Student: The target is a sortase domain-containing protein from Staphylococcus aureus.

Target sequence: MCIRDSHNTILYGHHVGDNTMFDVLEDYLKQSFYEKHKIIEFDNKYGKYQLQVFSAYKTTTKDNYIRTDFENDQDYQQFLDETKRKSVINSDVNVTVKDKIMTLSTCEDAYSETTKRIVVVAKIIKVS

Starting minibinder: GPPPIRIHGLPDTREEFREFLRELLRELREKADLSDPLTRRLISRIENYLRNGPSERLDRLVLSDMNEYAAKMRKPGEPYEPYAWQDDFYRN

This is the structural model for those sequences.
Amino acid sequence: MCIRDSHNTILYGHHVGDNTMFDVLEDYLKQSFYEKHKIIEFDNKYGKYQLQVFSAYKTTTKDNYIRTDFENDQDYQQFLDETKRKSVINSDVNVTVKDKIMTLSTCEDAYSETTKRIVVVAKIIKVS
Amino acid sequence: GPPPIRIHGLPDTREEFREFLRELLRELREKADLSDPLTRRLISRIENYLRNGPSERLDRLVLSDMNEYAAKMRKPGEPYEPYAWQDDFYRN
């Protein structure tokens, strides 16, 4: 299995010290940064993938953005539409209910009253 | 152009992650500059994880040190190559 069967795979990074992944996520809130980094390369034990970024936004822990499974295509389409609507960047990436996506999110530690998270969402393309 | 962003997905289970850490530890001991304090700190962190982990706290600390090490050892022009947990099974 290349990517899990879920429609949405979640990647969490911890913000401890100088973690460059979380610095990069915040940069995606700027259109100019997105224009230069539309593709994120990803690999795991199953292969190599391109992540085509189509949404970047700030949210709070009250937002249910971490859904990984959906009841049907209409449910998933509504999630995709909301994800695009929340984005502060403009993207021409075409995402449909037949696509799998990956959500990259900052996460909080156990003692933080985090009211803000940075979320970057991308379409998954397997390349090898 | 700007260097690409690359993310390395960590193994699916804590058992597989422990094996990944054993291999990384072997490579660090054999090939890394052991006079470097960050290298020694990462080695010590992995050893502690293998002895006392897994746990949410130790998962976070070892991942943070791995990513700090990777960032420090990055050569000019090379991509940022952080490691990340996949799936909610390993979240936080």
């Amino acid at each position: 299995m290349c990517i899990r069967d879920s429609h949405n795979t979640i990647l969490y990074g911890h913000h401890v010290g100088d973690n460059t992944m979380f610095d990069v996520l915040e940069d995606y809130l700027k259109q100019s940064f997105y224009e230069k980094h539309k593709i994120i390369e990803f690999d795991n034990k199953y292969g190599k993938y391109q992540l085509q970024v189509f949404s970047a936004y700030k949210t709070t822990t009250k937002d249910n953005y971490i859904r990984t499974d959906f009841e049907n295509d209409q449910d998933y389409q509504q999630f995709l539409d909301e994800t695009k609507r929340k984005s502060v960047i403009n993207s021409d990436v075409n995402v449909t209910v037949k696509d799998k996506i990956m959500t990259l999110s900052t996460c909080e530690d156990a003692y933080s009253e985090t009211t803000k998270r940075i979320v970057v969402v991308a379409k998954i393309i397997k390349v090898s | 152009g700007p260097p690409p962003i690359r993310i390395h997905g960590l193994p699916d289970t804590r058992e597989e992650f422990r094996e990944f850490l054993r291999e990384l530890l072997r490579e660090l001991r054999e090939k890394a500059d052991l006079s470097d304090p960050l290298t020694r700190r990462l080695i010590s962190r992995i050893e502690n994880y293998l002895r006392n982990g897994p746990s949410e706290r130790l998962d976070r600390l070892v991942l943070s040190d791995m990513n700090e090490y990777a960032a420090k050892m990055r050569k000019p022009g090379e991509p940022y190559e952080p490691y990340a947990w996949q799936d909610d099974f390993y979240r936080n």

Tutor: All structures and binding effects here are predicted rather than measured.

Student: What does H8G+Q86P do?

Tutor: Predicted affinity decreases sharply. In the starting binder, His8 hydrogen-bonds to target Asp43, while Gln86 lies against target Leu11 and Phe42 and hydrogen-bonds to Asn44. Glycine and proline cannot make those side-chain bonds, though the variant has no reliable pose to confirm the cause.

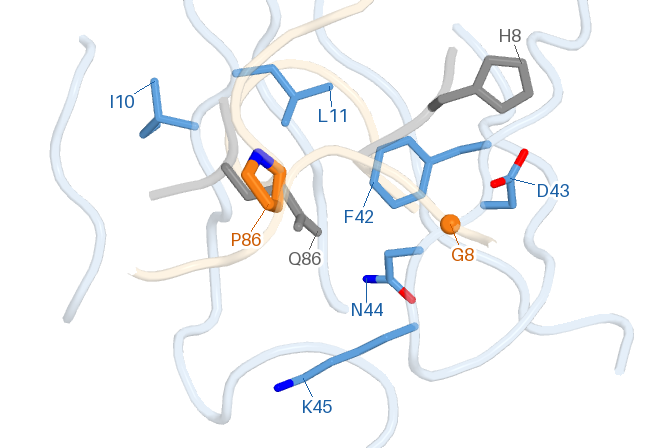
H8G+Q86P overlaid on the earlier pose near target Leu11, Phe42, Asp43 and Asn44, with old side chains gray, new ones orange and target residues blue. The close-ups each come from a single predicted structure, whose polar contacts are dashed; the text counts only contacts that most of the models share.

Student: And I7F+N92D?

Tutor: It scores below the starting design. Binder Ile7 sits on a strand that pairs with the target's backbone at Glu41 and Asp43, its side chain among Leu11, Ile40 and Phe42. Phenylalanine may be too bulky there, but the pose is uncertain, and Asn92, which has no stable contact, changes too.

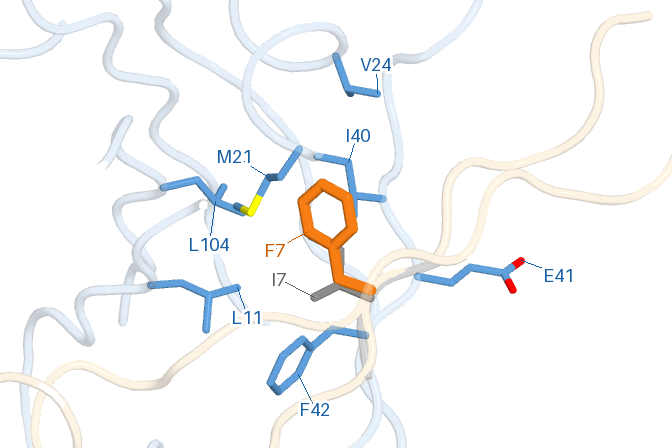
I7F near target Leu11, Ile40 and Phe42.

Student: How about R6Y+N67Q?

Tutor: The pair is predicted to be deleterious. Binder Arg6 forms a salt bridge with target Glu41, which neutral tyrosine cannot replace, while helical Asn67 has no lasting contact. Without a dependable pose, blaming the lost charge is an inference.

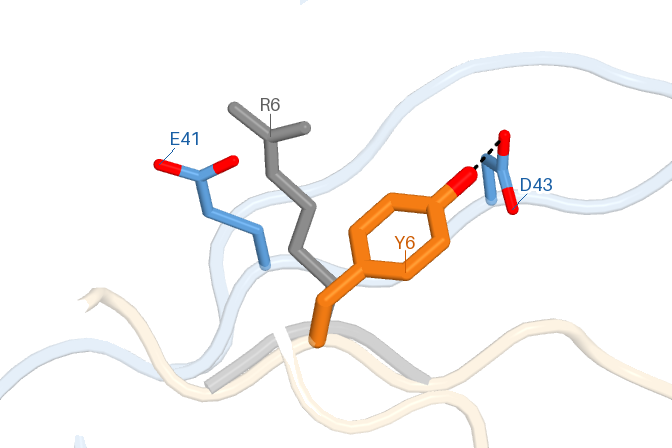
R6Y beside target Glu41 and Asp43.

Student: What happens with A84F+D87E?

Tutor: Predicted affinity decreases. Ala84, on the binder's second strand, nestles against target Leu11 and Met21. Binder Asp87 pairs with target Arg4 and makes a backbone bond to Ile10. Both replacements are larger and might crowd the interface, although their placement is unresolved.

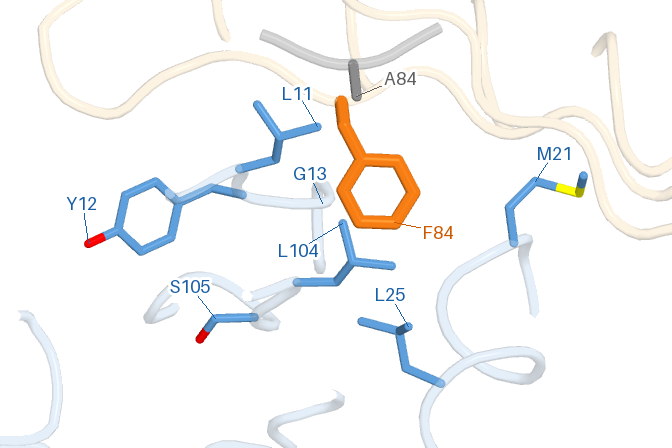
A84F near target Leu11, Tyr12 and Met21.

Student: And D12L+R91I?

Tutor: It is far inferior by the score, with no trustworthy pose. Binder Asp12 reaches from a loop to form a salt bridge with target Lys45 and a hydrogen bond with Tyr46; leucine can make neither. The variant also replaces Arg91, which rests on target Tyr12.

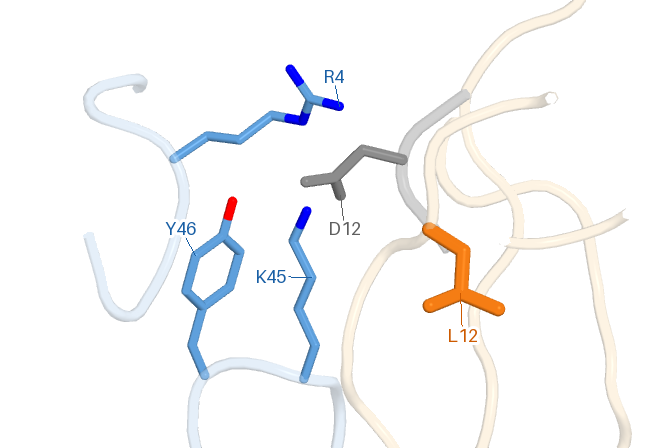
D12L overlaid on the earlier pose near target Arg4, Lys45 and Tyr46.

Student: What about I7V+R91K?

Tutor: It is predicted to be neutral, so the starting design stays the running best. Binder Val7 keeps the strand pairing and touches target Phe42, but no longer Leu11 or Ile40. Lys91 lets go of target Tyr12. Apparently both trims are tolerated.

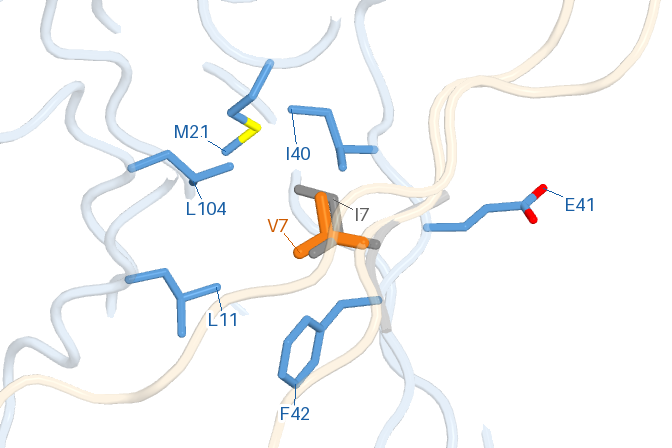
I7V among target Leu11, Ile40 and Phe42.

Student: How does W85F+Q86E fare?

Tutor: Predicted affinity increases, and this becomes the running best. In the binder's tail loop, Trp85 only grazes the target, whereas Phe85 makes a backbone hydrogen bond with target Tyr12. Glu86 retains glutamine's contacts with target Leu11, Phe42 and Asn44, and binder Asp88 gains a salt bridge to target Arg4. The loop may sit better, but neither mutation can be credited alone.

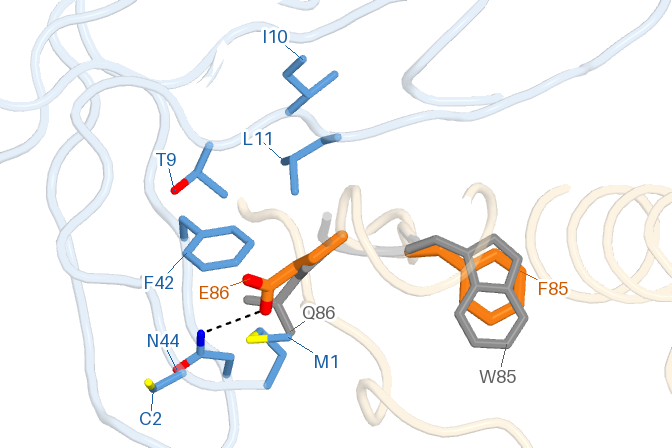
W85F+Q86E near target Ile10, Leu11, Phe42 and Asn44.

Student: And V62I+P82F?

Tutor: It scores far above the running best, and both mutations are carried forward. On the binder's second strand, Pro82 touches only target Met21, while Phe82 spreads across Thr20, Met21 and Val24. Covering this largely nonpolar helical patch is the likely benefit, since binder position 62 has no persistent contact either way.

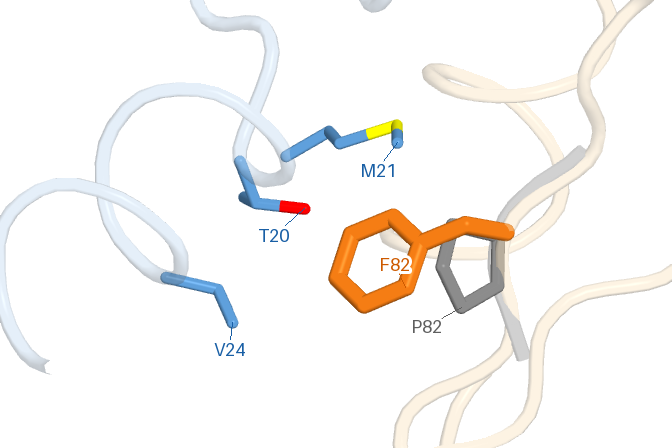
P82F beside target Thr20, Met21 and Val24.

Student: What does D12M+E16Q do?

Tutor: Predicted affinity decreases. Binder Asp12 and helical Glu16 both form salt bridges with target Lys45. Gln16 still hydrogen-bonds to it, but Met12 leaves Lys45 and Tyr46 and merely brushes target Arg4. The lysine seems to prefer charged partners.

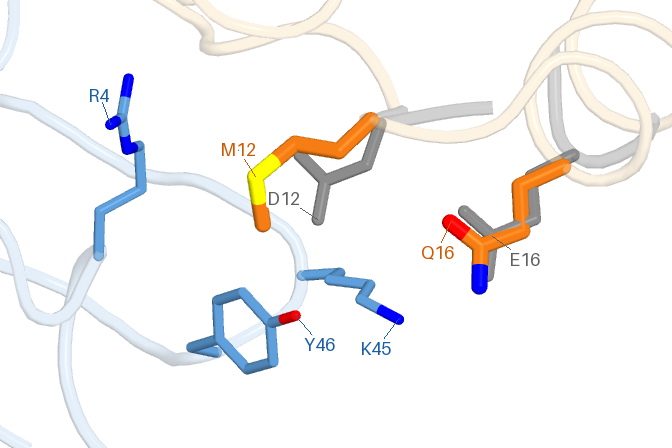
D12M+E16Q near target Arg4, Lys45 and Tyr46.

Student: And D12M+A84H?

Tutor: It is inferior by the score. Binder Met12 holds no stable contact. His84 presses on target Leu11 and bonds to the Tyr12 backbone, where alanine now only skims, but the pose shifts and binder Asp87 loses its bonds to target Ile10. Either the missing acid or the added bulk could be responsible.

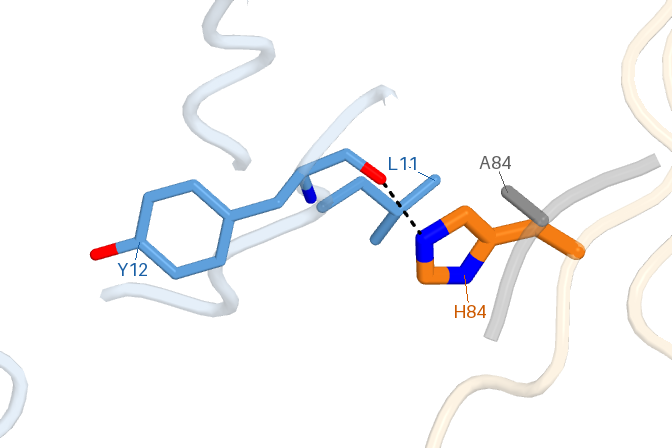
A84H beside target Leu11 and Tyr12.

Student: How about F82T+D87E?

Tutor: This variant scores below the running best. Binder Thr82 reaches only target Met21, giving up Thr20 and Val24, which fits the idea that the patch rewards a broad ring. Glu87 keeps the backbone pairing with target Ile10 but loses aspartate's additional hydrogen bond to that backbone, so both may contribute.

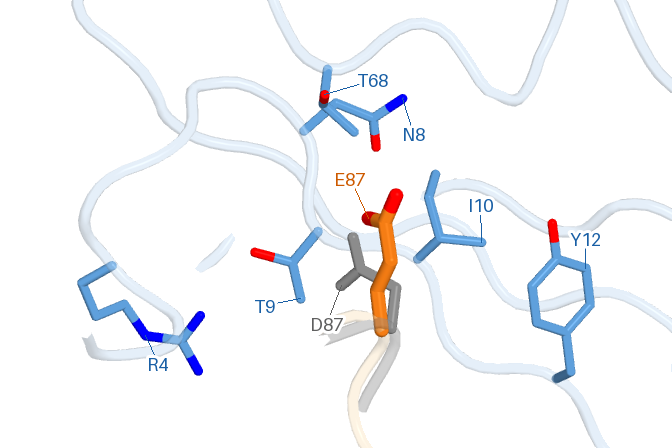
D87E near target Arg4, Ile10 and Tyr12.

Student: What comes of I7G+D88L?

Tutor: It is predicted to be deleterious. Binder Gly7 preserves the strand pairing but abandons target Leu11, Ile40, Phe42 and Leu104. Binder Phe82 turns toward Ile40 and Leu104, leaving target Thr20 and Val24, perhaps to fill the hole. Leu88 also forfeits the salt bridge with target Arg4.

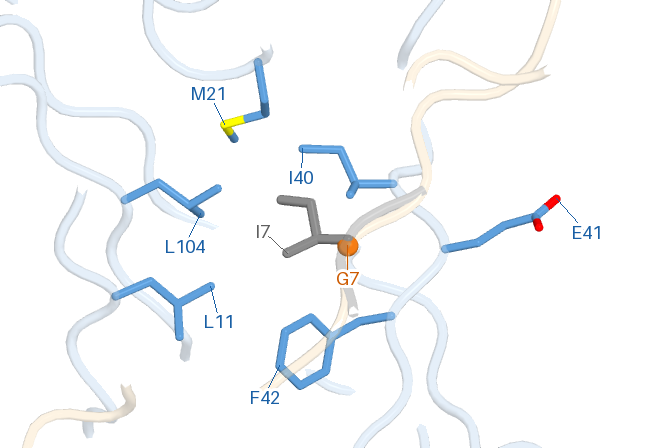
I7G among target Leu11, Ile40, Phe42 and Leu104.

Student: And E16Y+F89W?

Tutor: Predicted affinity decreases. Binder Tyr16 leans on target Lys45 without glutamate's salt bridge, and neither aromatic residue at binder position 89 engages the target consistently. The lost charge pairing is the more evident explanation.

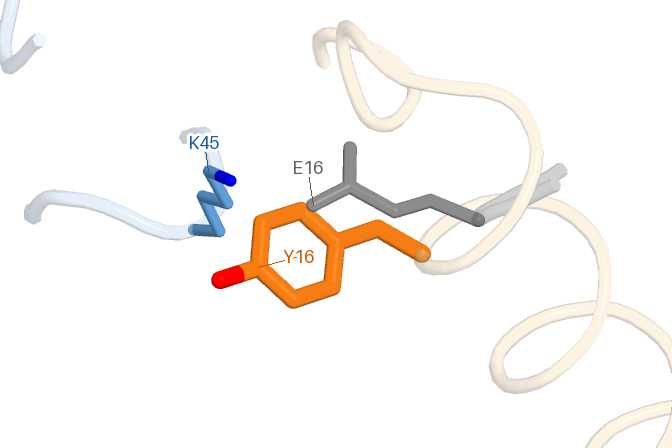
E16Y beside target Lys45.

Student: What about N67D+F85Y?

Tutor: It scores below the running best. Binder Asp67 gains a hydrogen bond to the backbone of target Met21. Tyr85 bonds to the target's Tyr12 backbone and lies against Tyr12 and His14, where Phe85 now makes only glancing contact. However, binder Ile7 loses target Leu104, and Asp87 loses a bond to target Ile10. The contacts do not clearly explain the decline.

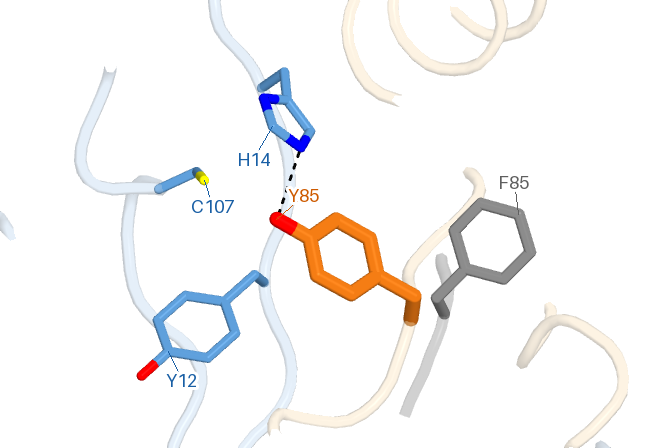
F85Y near target Tyr12 and His14.

Student: And I62V+D87S?

Tutor: Predicted affinity is essentially unchanged, and the running best stays. Binder Ser87 reproduces aspartate's hydrogen bonds and packing with target Ile10, suggesting that a short polar side chain suffices. Restoring Val62, still without steady target contact, at no apparent cost supports Phe82 as the source of the earlier gain.

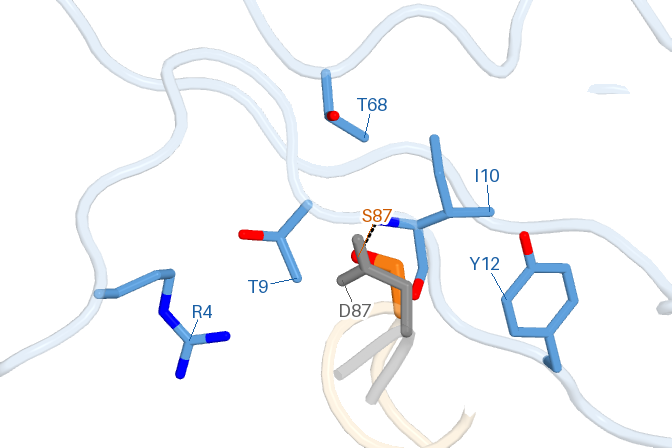
D87S near target Arg4, Thr9 and Ile10.

Student: How does I5F+F85M do?

Tutor: It is inferior by the score. On the binder's first strand, Ile5 fits among target Tyr28, Phe33, His37 and Ile40. Phe5 reaches target Val24 but gives up Tyr28 and Ile40, while Met85 remains peripheral. The bonds from binder Asp12 to target Tyr46 and from Glu86 to target Asn44 also vanish, so the ring may unsettle the fit.

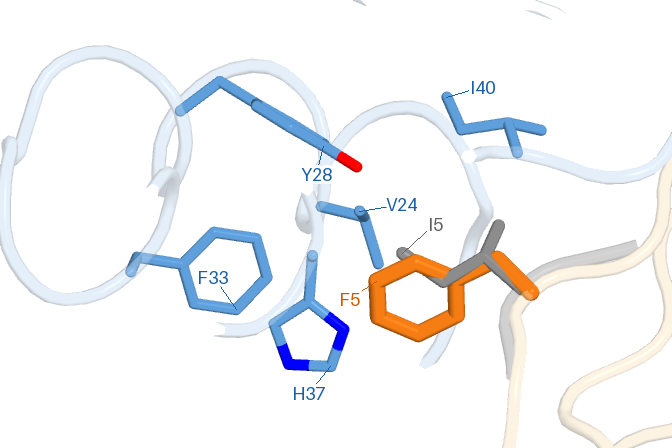
I5F among target Val24, Tyr28, Phe33, His37 and Ile40.

Student: And R6F+R60Y?

Tutor: The combination is predicted to be deleterious. Binder Phe6 still touches target Glu41 but cannot form the salt bridge, and neighboring His8 loses its packing against target Asp43. Helical Tyr60 meets target His14 as arginine does. As with R6Y, the lost positive charge is a plausible cause.

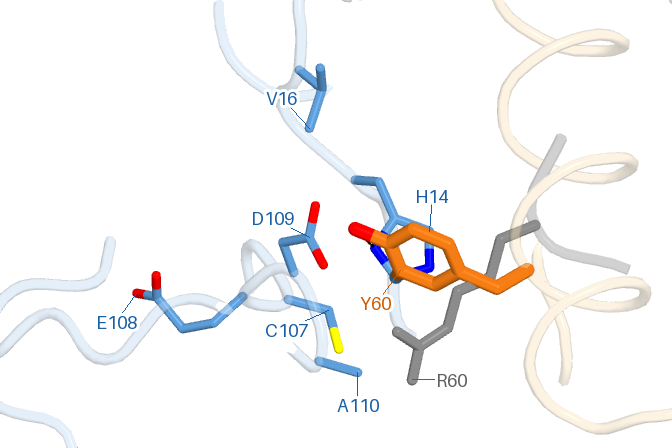
R60Y near target His14 and Val16.

Student: Which design is best overall?

Tutor: The one carrying V62I+P82F+W85F+Q86E, which scores far above the start and has a confidently predicted interface.

Final sequence: GPPPIRIHGLPDTREEFREFLRELLRELREKADLSDPLTRRLISRIENYLRNGPSERLDRLILSDMNEYAAKMRKPGEPYEFYAFEDDFYRN

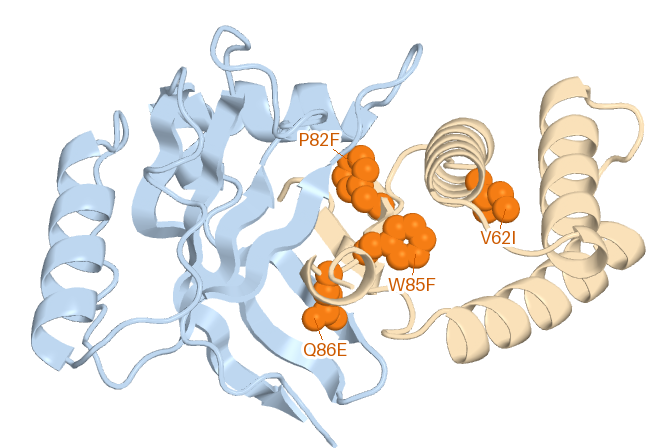
The final complex, with the target pale blue, the binder pale orange and the side chains that differ from the start as orange spheres.

Student: What does this target want from a binder?

Tutor: The predictions favor a binder strand paired with target Glu41 and Asp43, carrying isoleucine at position 5 and isoleucine or valine at 7 against the target's nonpolar surface. They also favor phenylalanine at binder position 82, covering target Thr20, Met21 and Val24.

Around that core, they favor keeping the binder's polar partners: Arg6 for target Glu41, His8 for Asp43, Asp12 and Glu16 for Lys45, and Asp88 for Arg4. In the binder's tail, Phe85 with Glu86 is preferred, the latter meeting target Arg4, Leu11 and Asn44, and aspartate or serine at 87 holds the backbone of target Ile10.

They disfavor rings at binder positions 5, 7 and 84, glycine at 7, proline at 86, glutamate at 87, and uncharged replacements at 6, 12, 16 and 88. Because the mutations come in pairs, each individual preference remains an inference.